User: The target is a DUF3293 domain-containing protein from Pseudomonadota: MTTSASSSISPALLQAYRETDYIVHAGPDFVLHVDAPSAALAAYFQQRGIESGCLITAWNPYSQPLSDADNQARQAGLEQALQQAGWKWVRAVGKHPENAWPSEVGCFVENMNEKTAGEWGRLYEQNAVVWCEEHAIPRLQLLR

The starting design is a 70-residue minibinder: SSSSSSSSESEEEEARRLRILRRLVRMFIRIAAASARGDEEGAAEEARLRQELQRFMAENPEARDILQPR

Predicted complex (target, then binder):
Amino acid sequence: MTTSASSSISPALLQAYRETDYIVHAGPDFVLHVDAPSAALAAYFQQRGIESGCLITAWNPYSQPLSDADNQARQAGLEQALQQAGWKWVRAVGKHPENAWPSEVGCFVENMNEKTAGEWGRLYEQNAVVWCEEHAIPRLQLLR
Amino acid sequence: SSSSSSSSESEEEEARRLRILRRLVRMFIRIAAASARGDEEGAAEEARLRQELQRFMAENPEARDILQPR
Repeated sequence: MTTSASSSISPALLQAYRETDYIVHAGPDFVLHVDAPSAALAAYFQQRGIESGCLITAWNPYSQPLSDADNQARQAGLEQALQQAGWKWVRAVGKHPENAWPSEVGCFVENMNEKTAGEWGRLYEQNAVVWCEEHAIPRLQLLR
Repeated sequence: SSSSSSSSESEEEEARRLRILRRLVRMFIRIAAASARGDEEGAAEEARLRQELQRFMAENPEARDILQPR
């Protein structure tokens, strides 16, 4: 029996994050990829006057599958918390191009700094968030 | 002797902030789950949880600041 204490995030899961299309529903939509500079995101930053952003999901804590109903409740809870706190955010979806993973709904949260993004990702029991700094390059921020 | 050690108070304040934030996050998830049931029992539970949230916010006035963007 292998112990889970020796590994928090598998190489396969890390590769899945790097392959994922992160669709931001900012009307118009644009797609982000980890470590890939995004002209669309840079333009969005300038048009909105924002300096950063973070992709956060509440689905499937620690990558453990939950039912659709449980995941929907977790996402609605995240959205309500962001709304109550006065964060500006739009819906986002992580979608693997080979359909090897189900889509995961989340939020793109405007102007959330890296430390705060880490806190929120950990509060929602996530392995990682995607944090986008002023250079409009999405970066994988590991929380485990 | 070290009489200048006041960082313990800052650590306790940060720990309290995180406890409040964790409670709020869990309450929002529970409220959303109750709402999603779509039946009378779910509606009653949602109303109860929203009243609990209001009481928690009143008893912890810093909770509004803790949630806000920094």

Where do they meet?

Model: The binder's first helix lies across two helical stretches of the target. Binder F28, I29 and A32 cover the stretch from target A73 to Q84. Binder L18, L21, R22 and V25 rest along target E119, L123 and Y124, and binder R17 forms a salt bridge with E119. In the binder's tail, L67 and P69 meet target A85, G86 and W87. All structures and outcomes here are computed predictions, not measurements.

User: What does the binder mutation E14→K do?

Model: The modelled interface deteriorates. E14 sits near the like-charged target E119, so lysine looks helpful, but the candidate has no reliable placement and contacts cannot explain the loss.

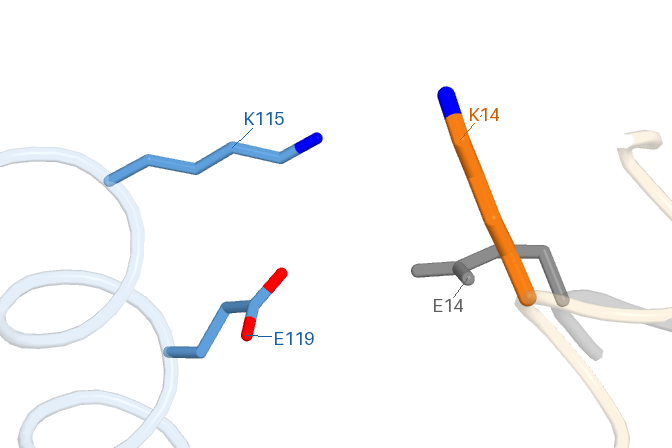
E14→K near target K115 and E119, with the old side chain gray, the new one orange and target residues blue. These views use one predicted model apiece and draw its polar contacts as dashes; only those that persist from model to model count as bonds in the text.

User: What about V25→M, F28→S and Q68→M?

Model: The prediction is about level, so the starting design stays. M25 keeps target Y124 but loses L123, and the small S28 keeps only target A81. Binder I29 also loses its packing. New contacts, from M68 to target A85 and binder L53 to target Q84, may compensate.

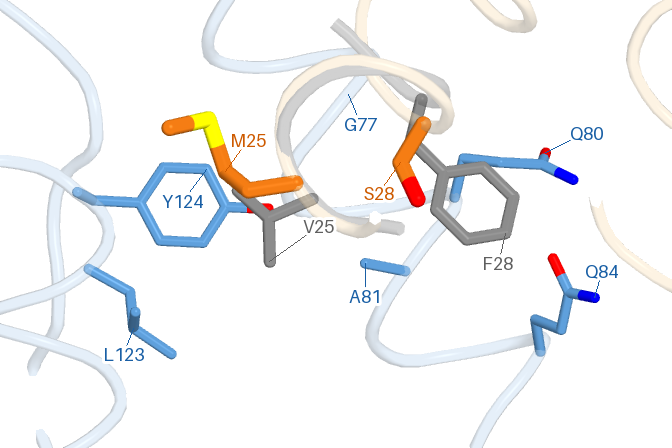
F28→S and V25→M with target G77, Q80, A81, Q84, L123 and Y124.

User: And F28→Y alone?

Model: It brings a large predicted gain and becomes the best design so far. Both rings lie against target G77, Q80, A81 and Q84, so the contacts do not explain the difference. The added hydroxyl may suit the polar glutamines while the ring still covers the small glycine and alanine.

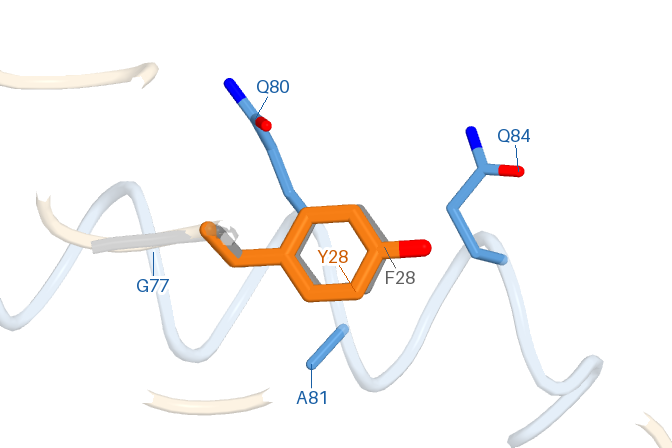
F28→Y with target G77, Q80, A81 and Q84.

User: Building on that, how do Y28→H, A33→L and P69→I fare?

Model: The candidate badly underperforms in silico, with no dependable bound arrangement. It shrinks the ring at 28, adds bulk beside target A73 and removes the proline resting on target G86 and W87. Any of these could be responsible.

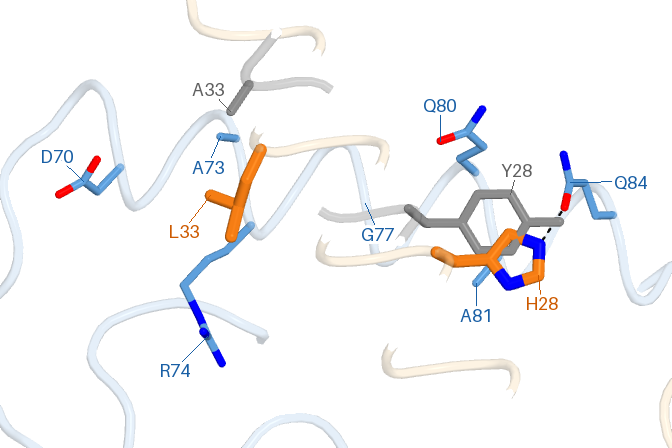
Y28→H and A33→L with target residues including A73, G77, Q80 and Q84.

User: What happens with I29→E?

Model: There is a large predicted loss. I29 packs against target R74 and Y124. Glutamate might seem a partner for arginine, yet the binder can no longer be placed confidently, suggesting that nonpolar packing matters more here.

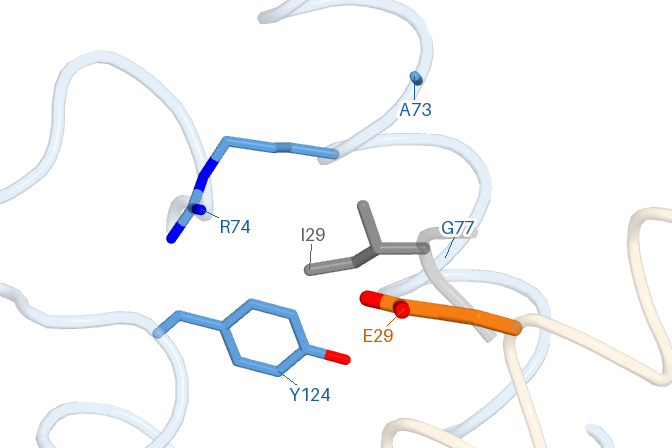
I29→E with target A73, R74, G77 and Y124.

User: And A32→G?

Model: The modelled interface deteriorates. Alanine's methyl group sits against target A73 and A76, which glycine only grazes. Lost packing and a more flexible helix probably outweigh a new hydrogen bond from binder R50 to target Q80.

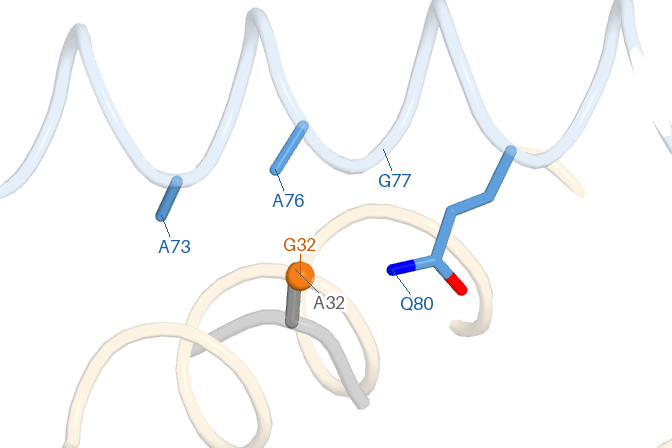
A32→G with target A73, A76, G77 and Q80.

User: What about L21→F, R26→F and L67→F?

Model: Together they give a large predicted loss. F21 adds target W120 to its L123 contact, F67 adds target A81, and position 26 has no stable partner before or after. The rings may crowd the area around W120, though the contacts show no clear cause.

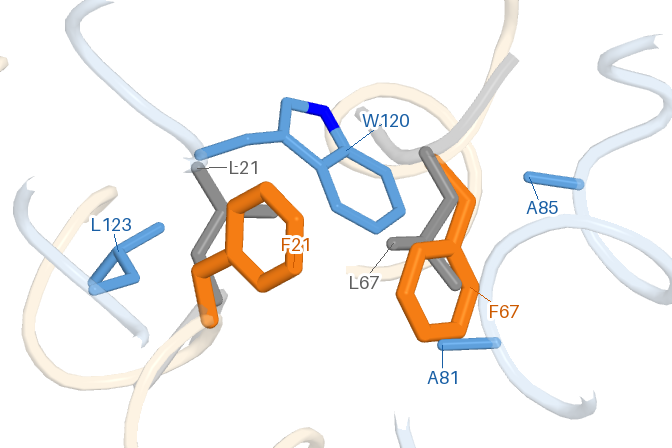
L67→F and L21→F with target A81, A85, W120 and L123.

User: How do L53→M, D65→T and Q68→A fare?

Model: This candidate outperforms the Y28 design in silico, and all three mutations carry forward. Positions 53 and 65 make no lasting target contact, and 68 still just brushes target A85 and W87. Binder E14 is no longer close to target E119, while binder L67 loses target A85. None of this clearly explains the gain.

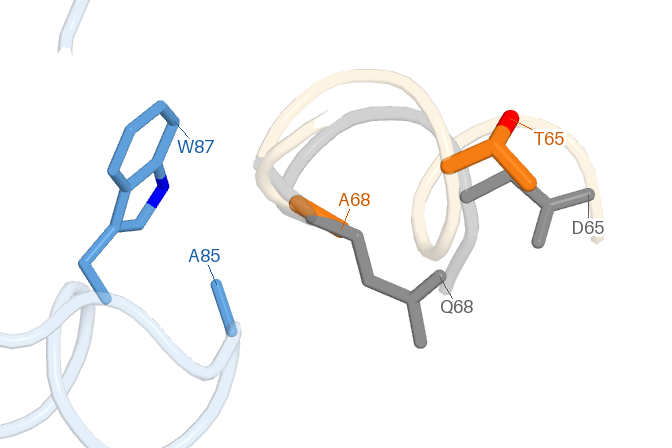
Q68→A and D65→T with target A85 and W87.

User: What does R22→F do?

Model: The modelled interface deteriorates sharply. In the best design so far, R22 only skims target L123, whereas phenylalanine packs against both R122 and L123. More contact does not help, perhaps because this position suits a charged, water-exposed side chain.

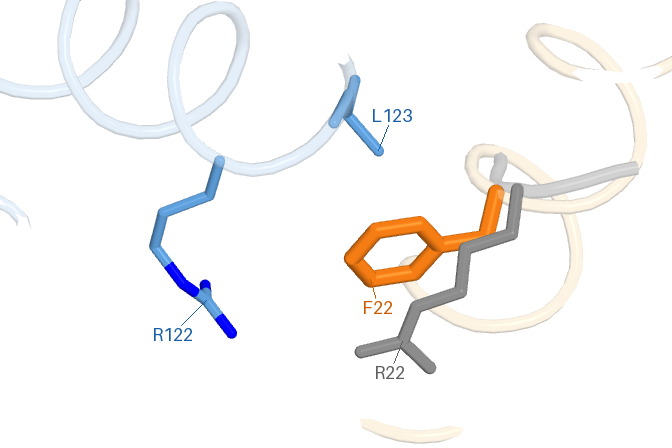
R22→F with target R122 and L123.

User: And I29→V, R50→K and A68→L?

Model: The predicted loss is large, and no trustworthy pose emerges. I29 packs on target A73 and R74 in the best design so far, while R50 and A68 hardly reach the target. Shortening the isoleucine is a plausible cause, but it is not isolated.

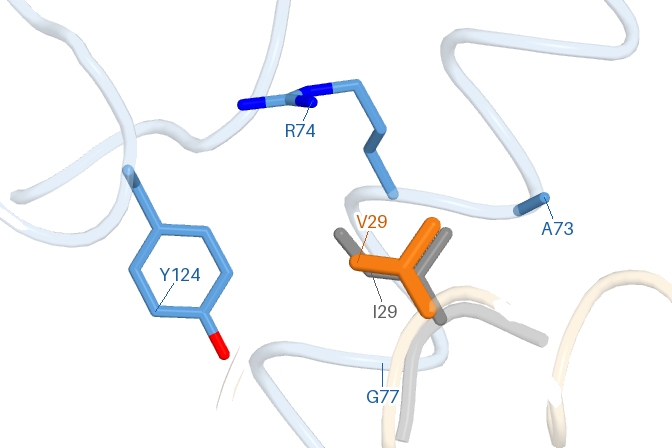
I29→V with target A73, R74, G77 and Y124.

User: What about R17→K, V25→M and A68→T?

Model: They underperform in silico by a wide margin. M25 retains target L123 and Y124, and T68 stays marginal, but K17 loses the salt bridge to target E119, which binder E14 again approaches. Lysine may lack the reach and hydrogen-bonding geometry of arginine, although the other mutations could contribute.

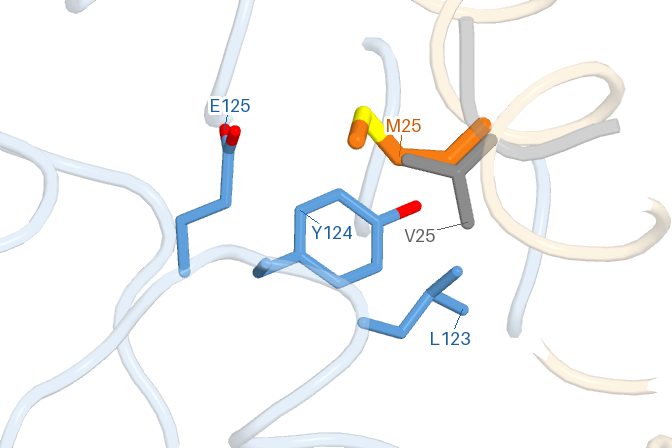
V25→M with target L123, Y124 and E125.

User: How do S1→G, V25→N and A68→E fare?

Model: The modelled interface deteriorates severely, leaving the binder's placement uncertain. S1 has no stable target contact to lose. A short, polar asparagine may replace valine poorly against target L123 and Y124, or a charge near target A85 and W87 may be unwelcome.

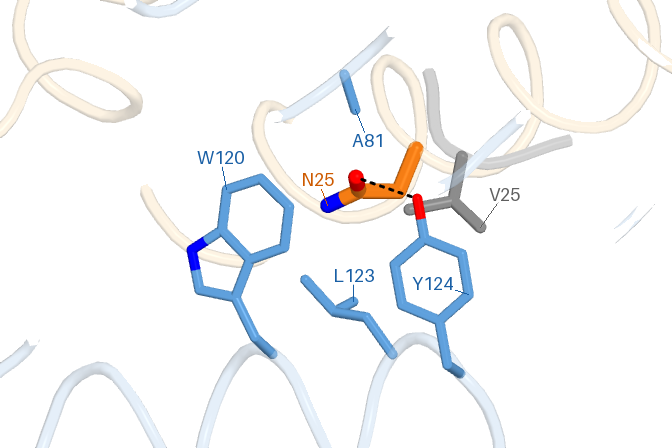
V25→N with target A81, W120, L123 and Y124.

User: And V25→Q, R50→T and P69→S?

Model: The prediction is essentially unchanged, and the mutations are not kept. Q25 packs on target Y124 and hydrogen-bonds to the backbone of L123, so a polar residue can fit. T50 loses a faint contact with target Q80, and S69 merely grazes target W87. Binder L67 trades its hydrogen bond to W87 for packing on target Q84 and A85.

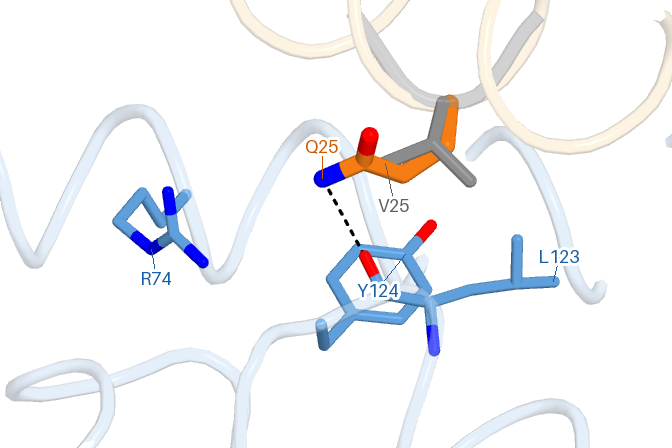
V25→Q with target R74, L123 and Y124.

User: What does S35→Q do?

Model: The modelled interface improves, making this the best design so far. Serine has no steady partner, while the longer glutamine hydrogen-bonds to target Q80, which likely explains the gain. Binder L21 also picks up target E119.

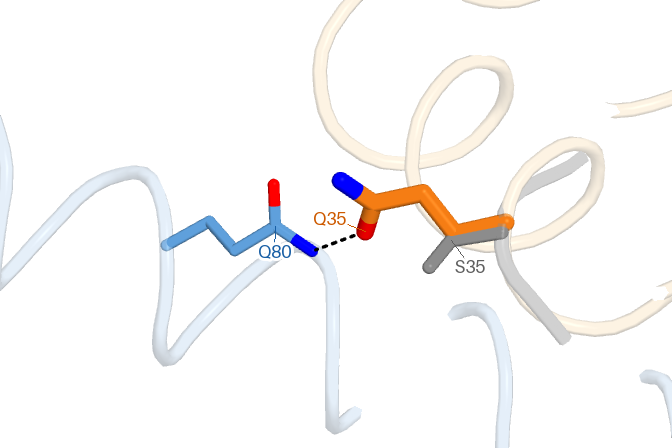
S35→Q with target Q80.

User: What about S6→E, S8→G and L21→M?

Model: They yield a predicted gain and are all kept. Positions 6 and 8 remain without stable target contacts. The flexible M21 keeps target L123 and leaves target E119 to binder L18. Binder R26 gains a salt bridge with target E125, though binder R17 nears the like-charged target K115. The new bridge may help, but no single mutation can be credited.

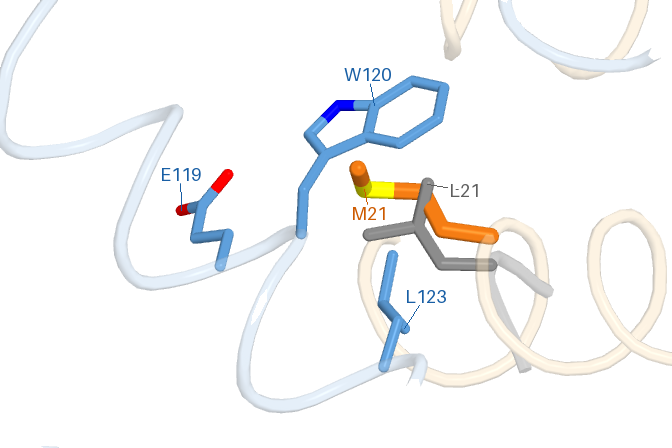
L21→M with target E119, W120 and L123.

User: How do R17→Y, Q35→H and P69→L fare?

Model: The candidate underperforms heavily in silico. Y17 replaces the salt bridge to target E119 with a hydrogen bond and packing, H35 loses target Q80, and L69 loses target G86 and W87. These changes apparently outweigh new contacts, including a backbone hydrogen bond between binder R70 and target T116.

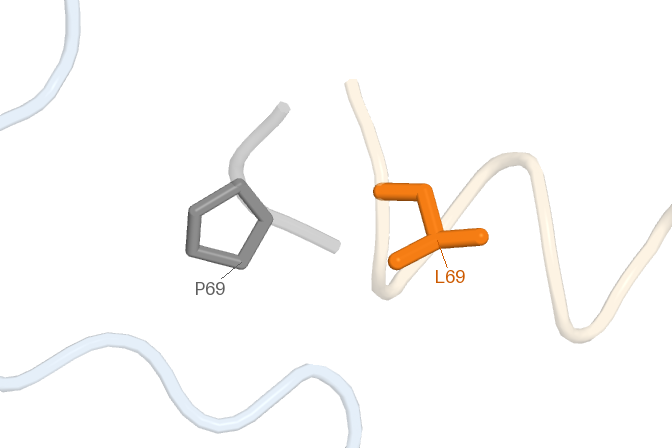
P69→L, with the old binder laid onto the new pose and no target residue close enough to draw.

User: And A68→D?

Model: It is a predicted loss. Alanine lightly touches target A85 and W87, and aspartate only A85. Binder P69 loses target G86, and the bridge from binder R26 to target E125 disappears. The charge may shift the binder unfavorably, despite additions such as a bridge from binder E14 to target K115.

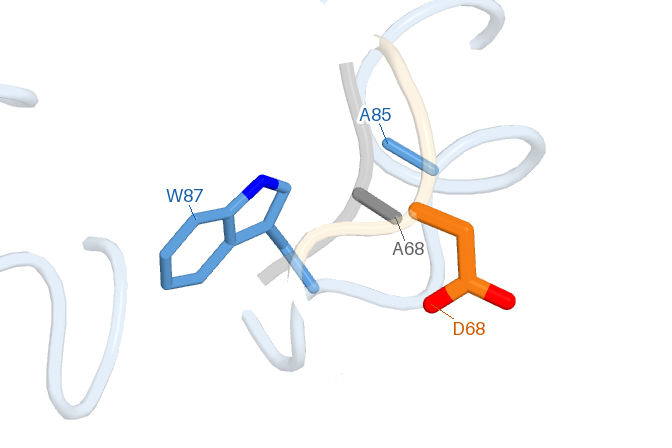
A68→D with target A85 and W87.

User: Which design is best overall?

Model: It carries S6→E, S8→G, L21→M, F28→Y, S35→Q, L53→M, D65→T and Q68→A. It far outperforms the start in silico, with a confidently modelled interface. Its sequence is: SSSSSESGESEEEEARRLRIMRRLVRMYIRIAAAQARGDEEGAAEEARLRQEMQRFMAENPEARTILAPR

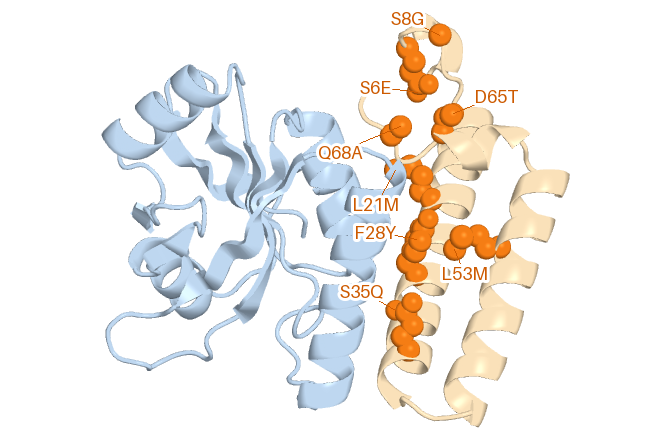
The final complex, with the target pale blue, the binder pale orange and side chains that differ from the start as orange spheres.

User: What does this target want from a binder?

Model: The predictions favor a helix with a closely fitted, mostly nonpolar face. Tyrosine at binder position 28, over target G77, Q80, A81 and Q84, gives the clearest gain. Beside it they favor isoleucine at 29 against target R74 and Y124, and alanine at 32 against target A73 and A76. Binder M21 and V25 cover target L123, though 25 tolerates methionine or glutamine in some combinations.

Around that face, they favor long polar side chains: binder R17 for target E119, R26 for target E125 and Q35 for target Q80. In the tail, binder L67 and P69 hold on to target W87.

They disfavor lysine at 14, phenylalanine at 22, glutamate at 29, glycine at 32 and aspartate at 68. Extra aromatic bulk or an apparently matching charge is not enough to improve the modelled interface.